Mutations in a nanobody directed at a Pseudomonas CBM6 domain-containing protein

The target, a CBM6 domain-containing protein from Pseudomonas: MSQPSSTANLLLNGDFTEEGQHWTPNSPEKARYEDGYCVLQAPGLITQDVTIASEGKFRFSVKMKTERGSACTAQVLLHPSWEMRRLDIGGGTPWSAHFVDFNVPAGTNKVSIKLEANDGPFDTYGSYFDDVKLEQR

The starting nanobody, numbered sequentially along its chain: EVQLQASGGGLVQPGGSLRLSCAASGITSDNINSSWYRQAPGKQREVVATIIVSGITLYQDSVEGRFTISRDMAKNTVYLQMNSLKPEDTAVYFCNAKDTGYGNERYWGQGTQVTVSS

Co-folded model of the target and the binder:
Amino acid sequence: MSQPSSTANLLLNGDFTEEGQHWTPNSPEKARYEDGYCVLQAPGLITQDVTIASEGKFRFSVKMKTERGSACTAQVLLHPSWEMRRLDIGGGTPWSAHFVDFNVPAGTNKVSIKLEANDGPFDTYGSYFDDVKLEQR
Amino acid sequence: EVQLQASGGGLVQPGGSLRLSCAASGITSDNINSSWYRQAPGKQREVVATIIVSGITLYQDSVEGRFTISRDMAKNTVYLQMNSLKPEDTAVYFCNAKDTGYGNERYWGQGTQVTVSS
């Protein structure tokens, strides 16, 4: 009995089982990695770039949580077009899965995934990320 | 060149209201998060309220229910409606715009003084 073939995750360490490996922070002190998830304090941002080898239909997905005083953004930025897709939550939202489907046009050579804790009361509230995936569909 | 112009501060009695405005010029991005910060004498600048691209609003606990951040996209203006003002709200208030798209650029306005005293 064969398992259904699923798309491979193009992101490395999207489940944060290797702490912050493969993610580049703007301010390392604003990012923590606990029990297989990432916590960002505002205005923390982490980024992973992915080289794109083919055009077509893709899905970006992420699990996110915010404490009442925080909001966060998970974002896909296509290069060189600078097209973007964003997933935002805020205001004490419990862990939930979010996704966006999008088309990667010919000529796209890189995708940047950005996870960000938006401005809000500093050091009081966190923004949480897990299960970050970029998959060709 | 991006410029932010904050206005609307003043002297008000406890329980009063003020509306701050932050007019922006030179912004060409649709990916702007806007915030109001404040700084009281001898204290660090702190975020009071934020409105992000999607319209989600965040408030410092001490102002939630009393302050409302909003924006008028046609006028490129962000507002902070401050009701039920208390002496501890006395501070210089600053507006901030952050372009969350490509470069994560931040822009600051000049401060406007809010004084709440009996």

All structures and binding effects described here come from computation rather than measurement.

The first design carried N33M in the binder's CDR1, where the asparagine hydrogen-bonded to target N118. Predicted binding was far weaker than for the starting nanobody, which remained the incumbent. Methionine lay against target N118 and D119 without the hydrogen bond, and binder N31 lost contact with target M84. A nonpolar chain probably suited these polar neighbors badly.

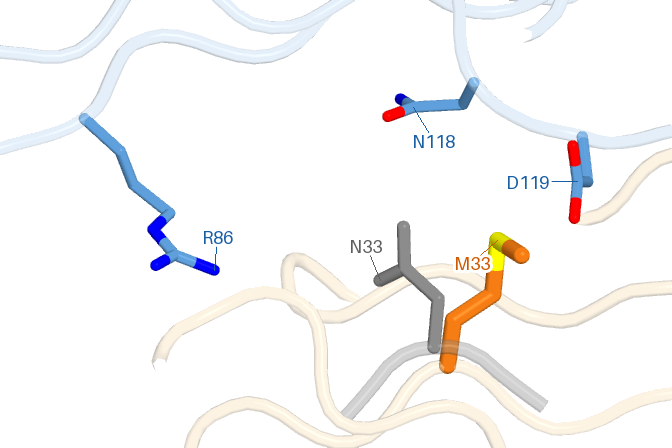
N33M beside target R86, N118 and D119, with the old side chain in gray, the new one in orange and target residues in blue. The close-ups each come from a single predicted structure, whose polar contacts are dashed; only those that persist from model to model count as bonds in the text.

N33D replaced the same N118-bonding amide with a carboxylate. This design was a better predicted binder and became the incumbent. Aspartate kept the hydrogen bond and added a salt bridge to target R86, probably helping by supplying charge without changing size. Elsewhere, binder Y37 and K98 engaged target D119, and the backbone of binder S54 bonded to target D88.

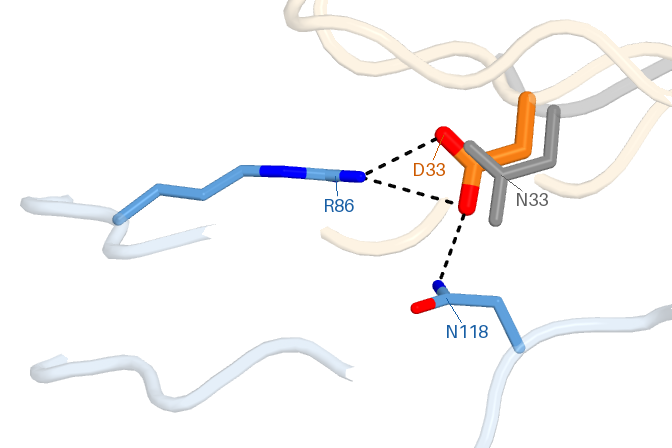
N33D with target R86 and N118.

In CDR3, Y102I replaced a tyrosine that rested on target W82. Predicted binding was essentially unchanged, and tyrosine stayed. Isoleucine also reached W82, suggesting that the contact did not require an aromatic ring.

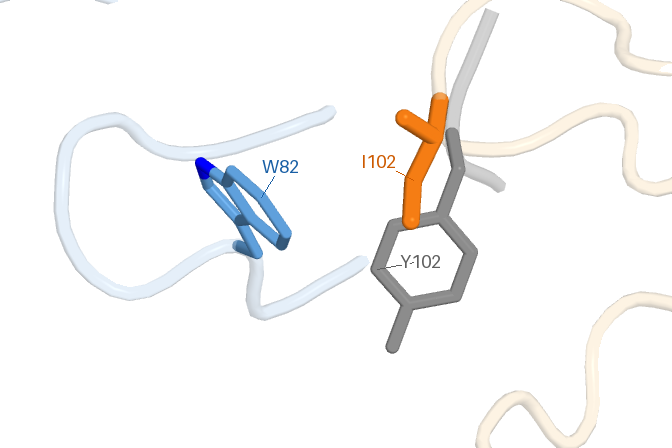
Y102I with target W82.

Y59N altered a CDR2 residue that only grazed target P121 and F122. The design scored about level with the incumbent and was set aside. Asparagine merely brushed P121, so there was apparently little to gain or lose.

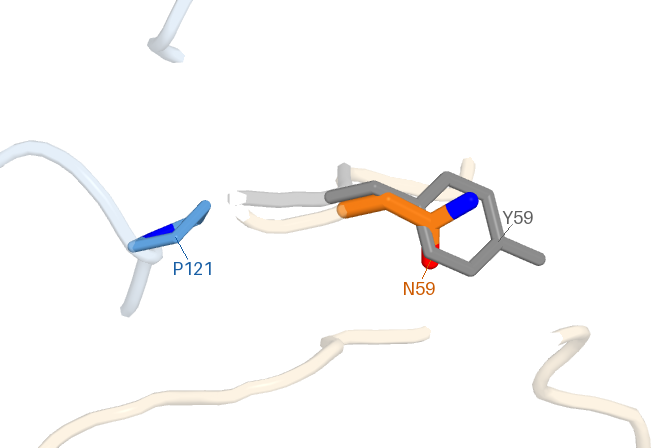
Y59N with target P121.

I52R changed a CDR2 isoleucine that packed against target D88 and N118. The result was a much poorer predicted binder, and isoleucine was retained. Arginine could not be placed with confidence, so no contacts explain the loss. Despite the acidic neighbor, a long, charged chain may have been hard to accommodate.

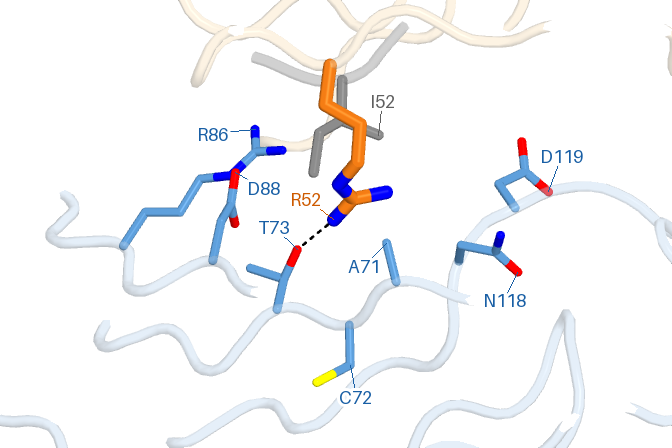
I52R among target residues including R86, D88, N118 and D119.

I52A shortened that same isoleucine, lying on target D88 and N118, to a methyl group. It scored far below the incumbent and was dropped. Alanine scarcely reached target R86 and N118, and binder S54 lost its hydrogen bonds to D88. The likely cause was too little bulk to fill the space between the proteins.

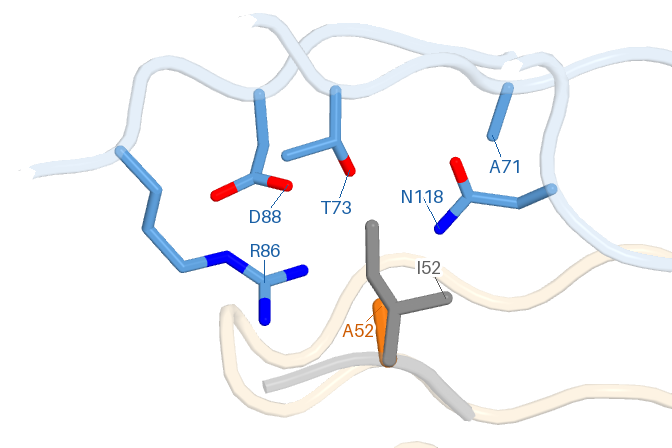
I52A with target A71, T73, R86, D88 and N118.

The next design combined L58Q/K98L. Binder L58 in CDR2 covered target G69, S70, A71 and P121, while K98 in CDR3 formed salt bridges with target E116 and D119. Predicted binding was weaker, and neither mutation was kept. Glutamine still lay along G69 to A71 and bonded to the G69 backbone, but leucine at 98 hardly touched E116. The S54 backbone bond also disappeared. Losing the lysine's charge pairing was a plausible cause, although the two mutations were not separated.

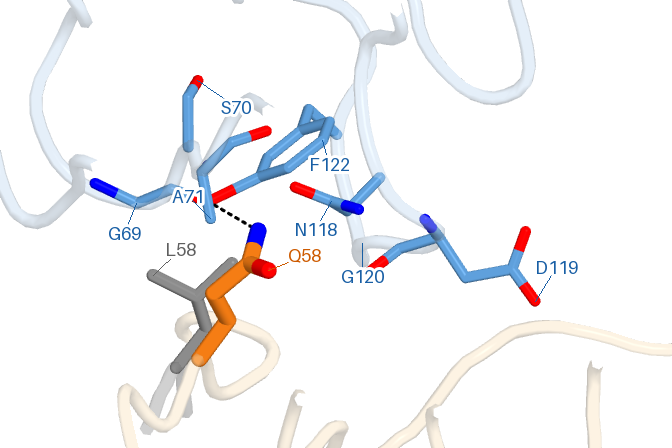
L58Q near target residues including G69, S70 and A71.

Y59M returned to the tyrosine at the fringe of target P121 and F122. Predicted binding hardly moved, and the incumbent stood. Methionine made equally marginal contact, again suggesting that this side chain contributed little.

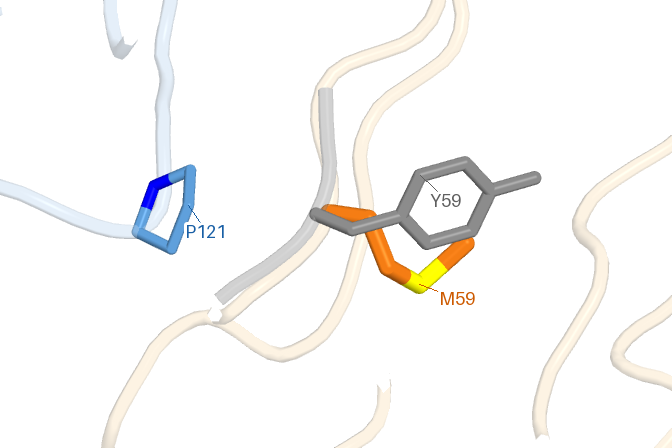
Y59M with target P121.

L58I/G101Y changed the leucine over target G69, S70, A71 and P121, together with a CDR3 glycine that just skimmed target Q75 and L77. The pair scored above the incumbent and was carried forward with D33. Isoleucine held on to G69 through A71, and tyrosine spread across target L77, W82 and M84, while the S54 backbone bond was lost. Either a better fit on the loop or coverage of that hydrophobic patch could have helped; this design alone could not distinguish them.

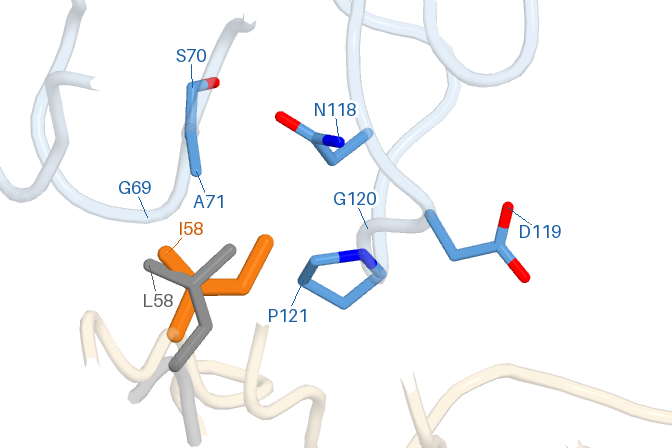
L58I near target residues including G69, S70, A71 and P121.

In CDR2, T50D replaced a threonine that lay against target D119 and hydrogen-bonded to its backbone. This was a poorer predicted binder, so threonine stayed. Aspartate bonded to the backbone of target G120 instead and brought its negative charge close to D119. Repulsion probably outweighed that bond and a new contact between binder I58 and target G90.

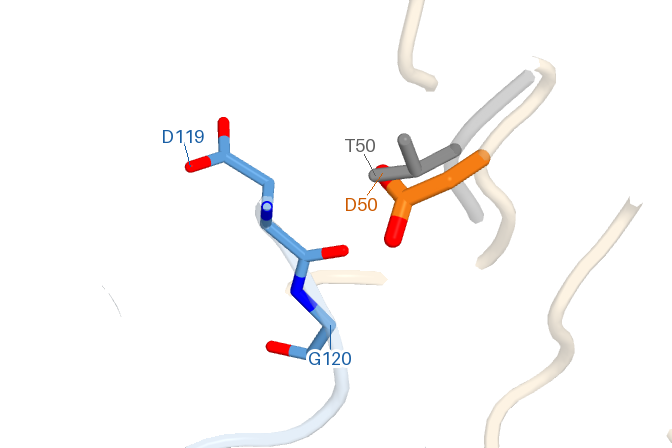
T50D with target D119 and G120.

Y102F removed the hydroxyl from the ring resting on target W82. The design scored much like the incumbent and was not adopted. Phenylalanine preserved the contact, implying that the hydroxyl was dispensable, and binder V47 picked up target F122 without evident benefit.

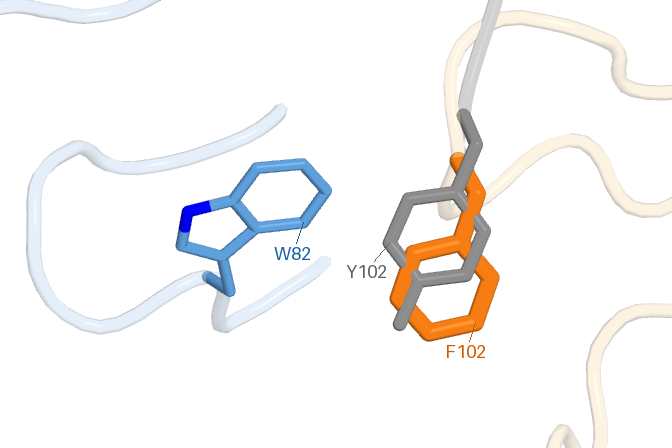
Y102F with target W82.

D33E/I52V lengthened the acid that engaged target R86 and N118 and trimmed the isoleucine on target D88 and N118. Predicted binding was about the same, leaving the incumbent in place. Glutamate kept the N118 hydrogen bond and added one to the backbone of target D119, but lost the R86 salt bridge and approached D119's like charge. Valine still packed on N118, although binder S54 lost its hydrogen bond to D88. Opposing effects may have cancelled, but the salt bridge appeared replaceable, and a smaller branched side chain was tolerated at 52 in this pairing.

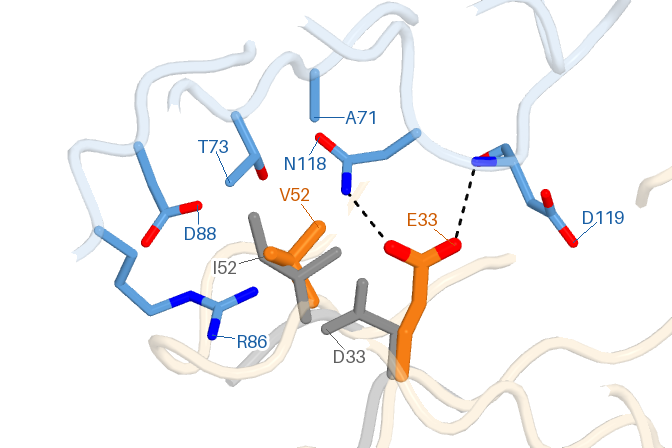
D33E/I52V with target A71, T73, R86, D88, N118 and D119.

Y101G removed the ring covering target L77, W82 and M84, restoring the original glycine. The design scored roughly level with the incumbent, which kept its tyrosine. Glycine made only glancing contact with target Q75, L77 and K114. Binder N104 lost a hydrogen bond to target E116, while binder D61 gained one to target Y125. Because I58 was still present, the earlier gain seemed to owe more to L58I than to the tyrosine, though the contacts did not show why.

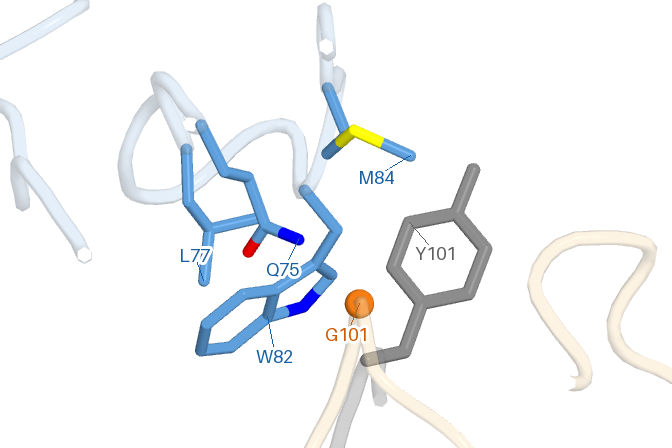
Y101G with target Q75, L77, W82 and M84.

T50N/Y101L changed both the threonine bonded to the backbone of target D119 and the tyrosine on target L77, W82 and M84. There was no clear change in predicted binding, and neither mutation was retained. Asparagine reproduced the threonine's contacts, and leucine covered W82 and M84. The tolerance of a neutral amide at 50 supported the inference that aspartate had suffered from its charge.

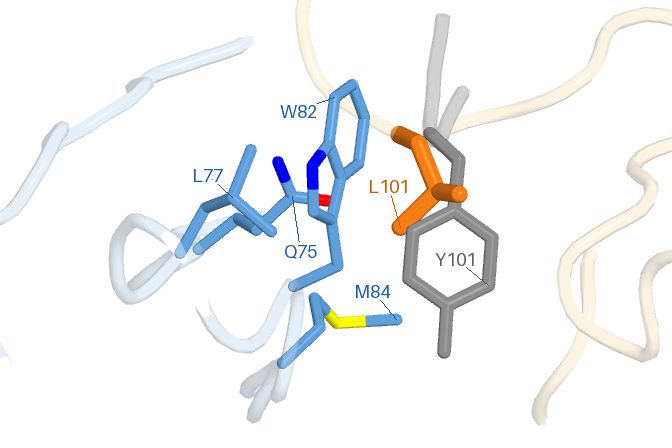
Y101L with target Q75, L77, W82 and M84.

Y102W enlarged the aromatic residue lying on target W82. It was a comparable predicted binder and did not displace the incumbent. Tryptophan reached target L77 as well, and binder D61 engaged target Y125, but the extra contact apparently counted for little.

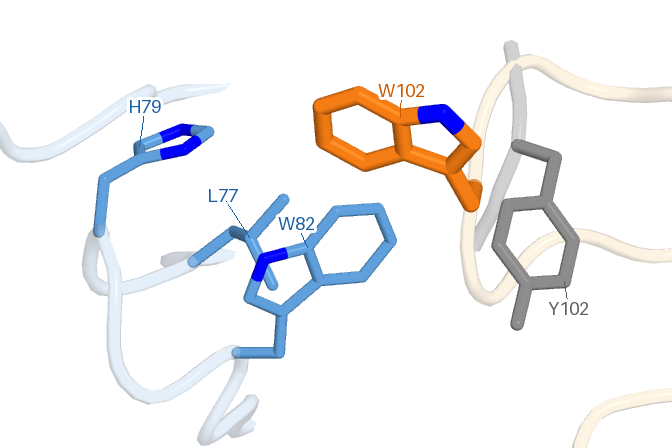
Y102W with target L77, H79 and W82.

I52S/Y102V altered the isoleucine against target D88 and N118 along with the tyrosine on target W82. Predicted binding was much weaker, and both mutations were discarded. Serine barely reached target R86 and D88, and valine found no stable contact. Binder D33 lost its bond to N118 and S54 no longer packed on D88, although binder N31 gained a bond to target Q75. The resemblance to I52A pointed to lost bulk at 52, but valine at 102 may have shared responsibility.

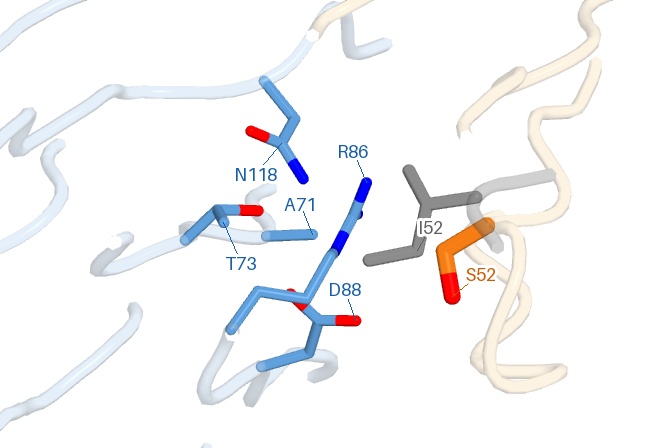
I52S with target A71, T73, R86, D88 and N118.

The best design overall was N33D/L58I/G101Y. It had a confidently modelled interface and was a far better predicted binder than the starting nanobody.

Its sequence: EVQLQASGGGLVQPGGSLRLSCAASGITSDNIDSSWYRQAPGKQREVVATIIVSGITIYQDSVEGRFTISRDMAKNTVYLQMNSLKPEDTAVYFCNAKDTYYGNERYWGQGTQVTVSS

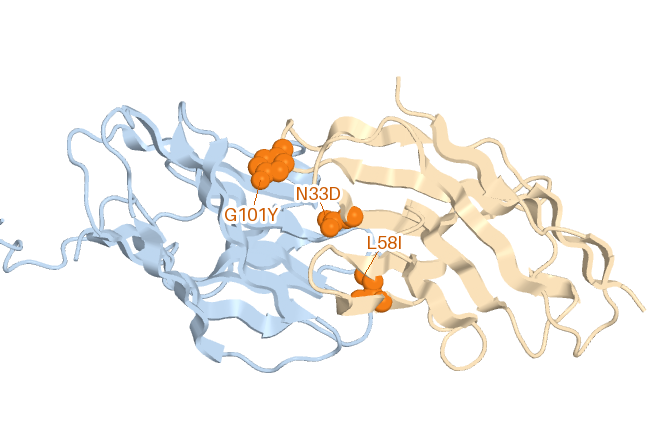
The final complex, with the target in pale blue, the binder in pale orange and side chains that differ from the start as orange spheres.

For this target, the predictions favored a binder anchored around target R86, D88, N118 and D119. Binder position 52 needed a branched hydrophobic side chain: isoleucine, or valine as tested alongside E33. Arginine and very small residues were best avoided there. Position 33 favored an acid able to hydrogen-bond to target N118, with aspartate the best supported and methionine strongly disfavored. Position 50 suited a neutral hydrogen-bonding residue, threonine or asparagine, rather than a negative charge beside target D119. Isoleucine was the favored choice at 58, over the target's G69 to A71 stretch.

The modelled interface also paired binder K98 with target E116 and D119, binder R106 with D119, and binder D61 and E64 with target R68. Of these binder residues only K98 was mutated, and only in combination, so keeping those charges was prudent rather than proven. Binder positions 59 and 101 were permissive, and 102 accepted isoleucine or any aromatic residue tried. Added bulk on the target's L77, W82 and M84 patch brought no clear predicted gain by itself; the predictions responded more to fit and charge around N118 and D119.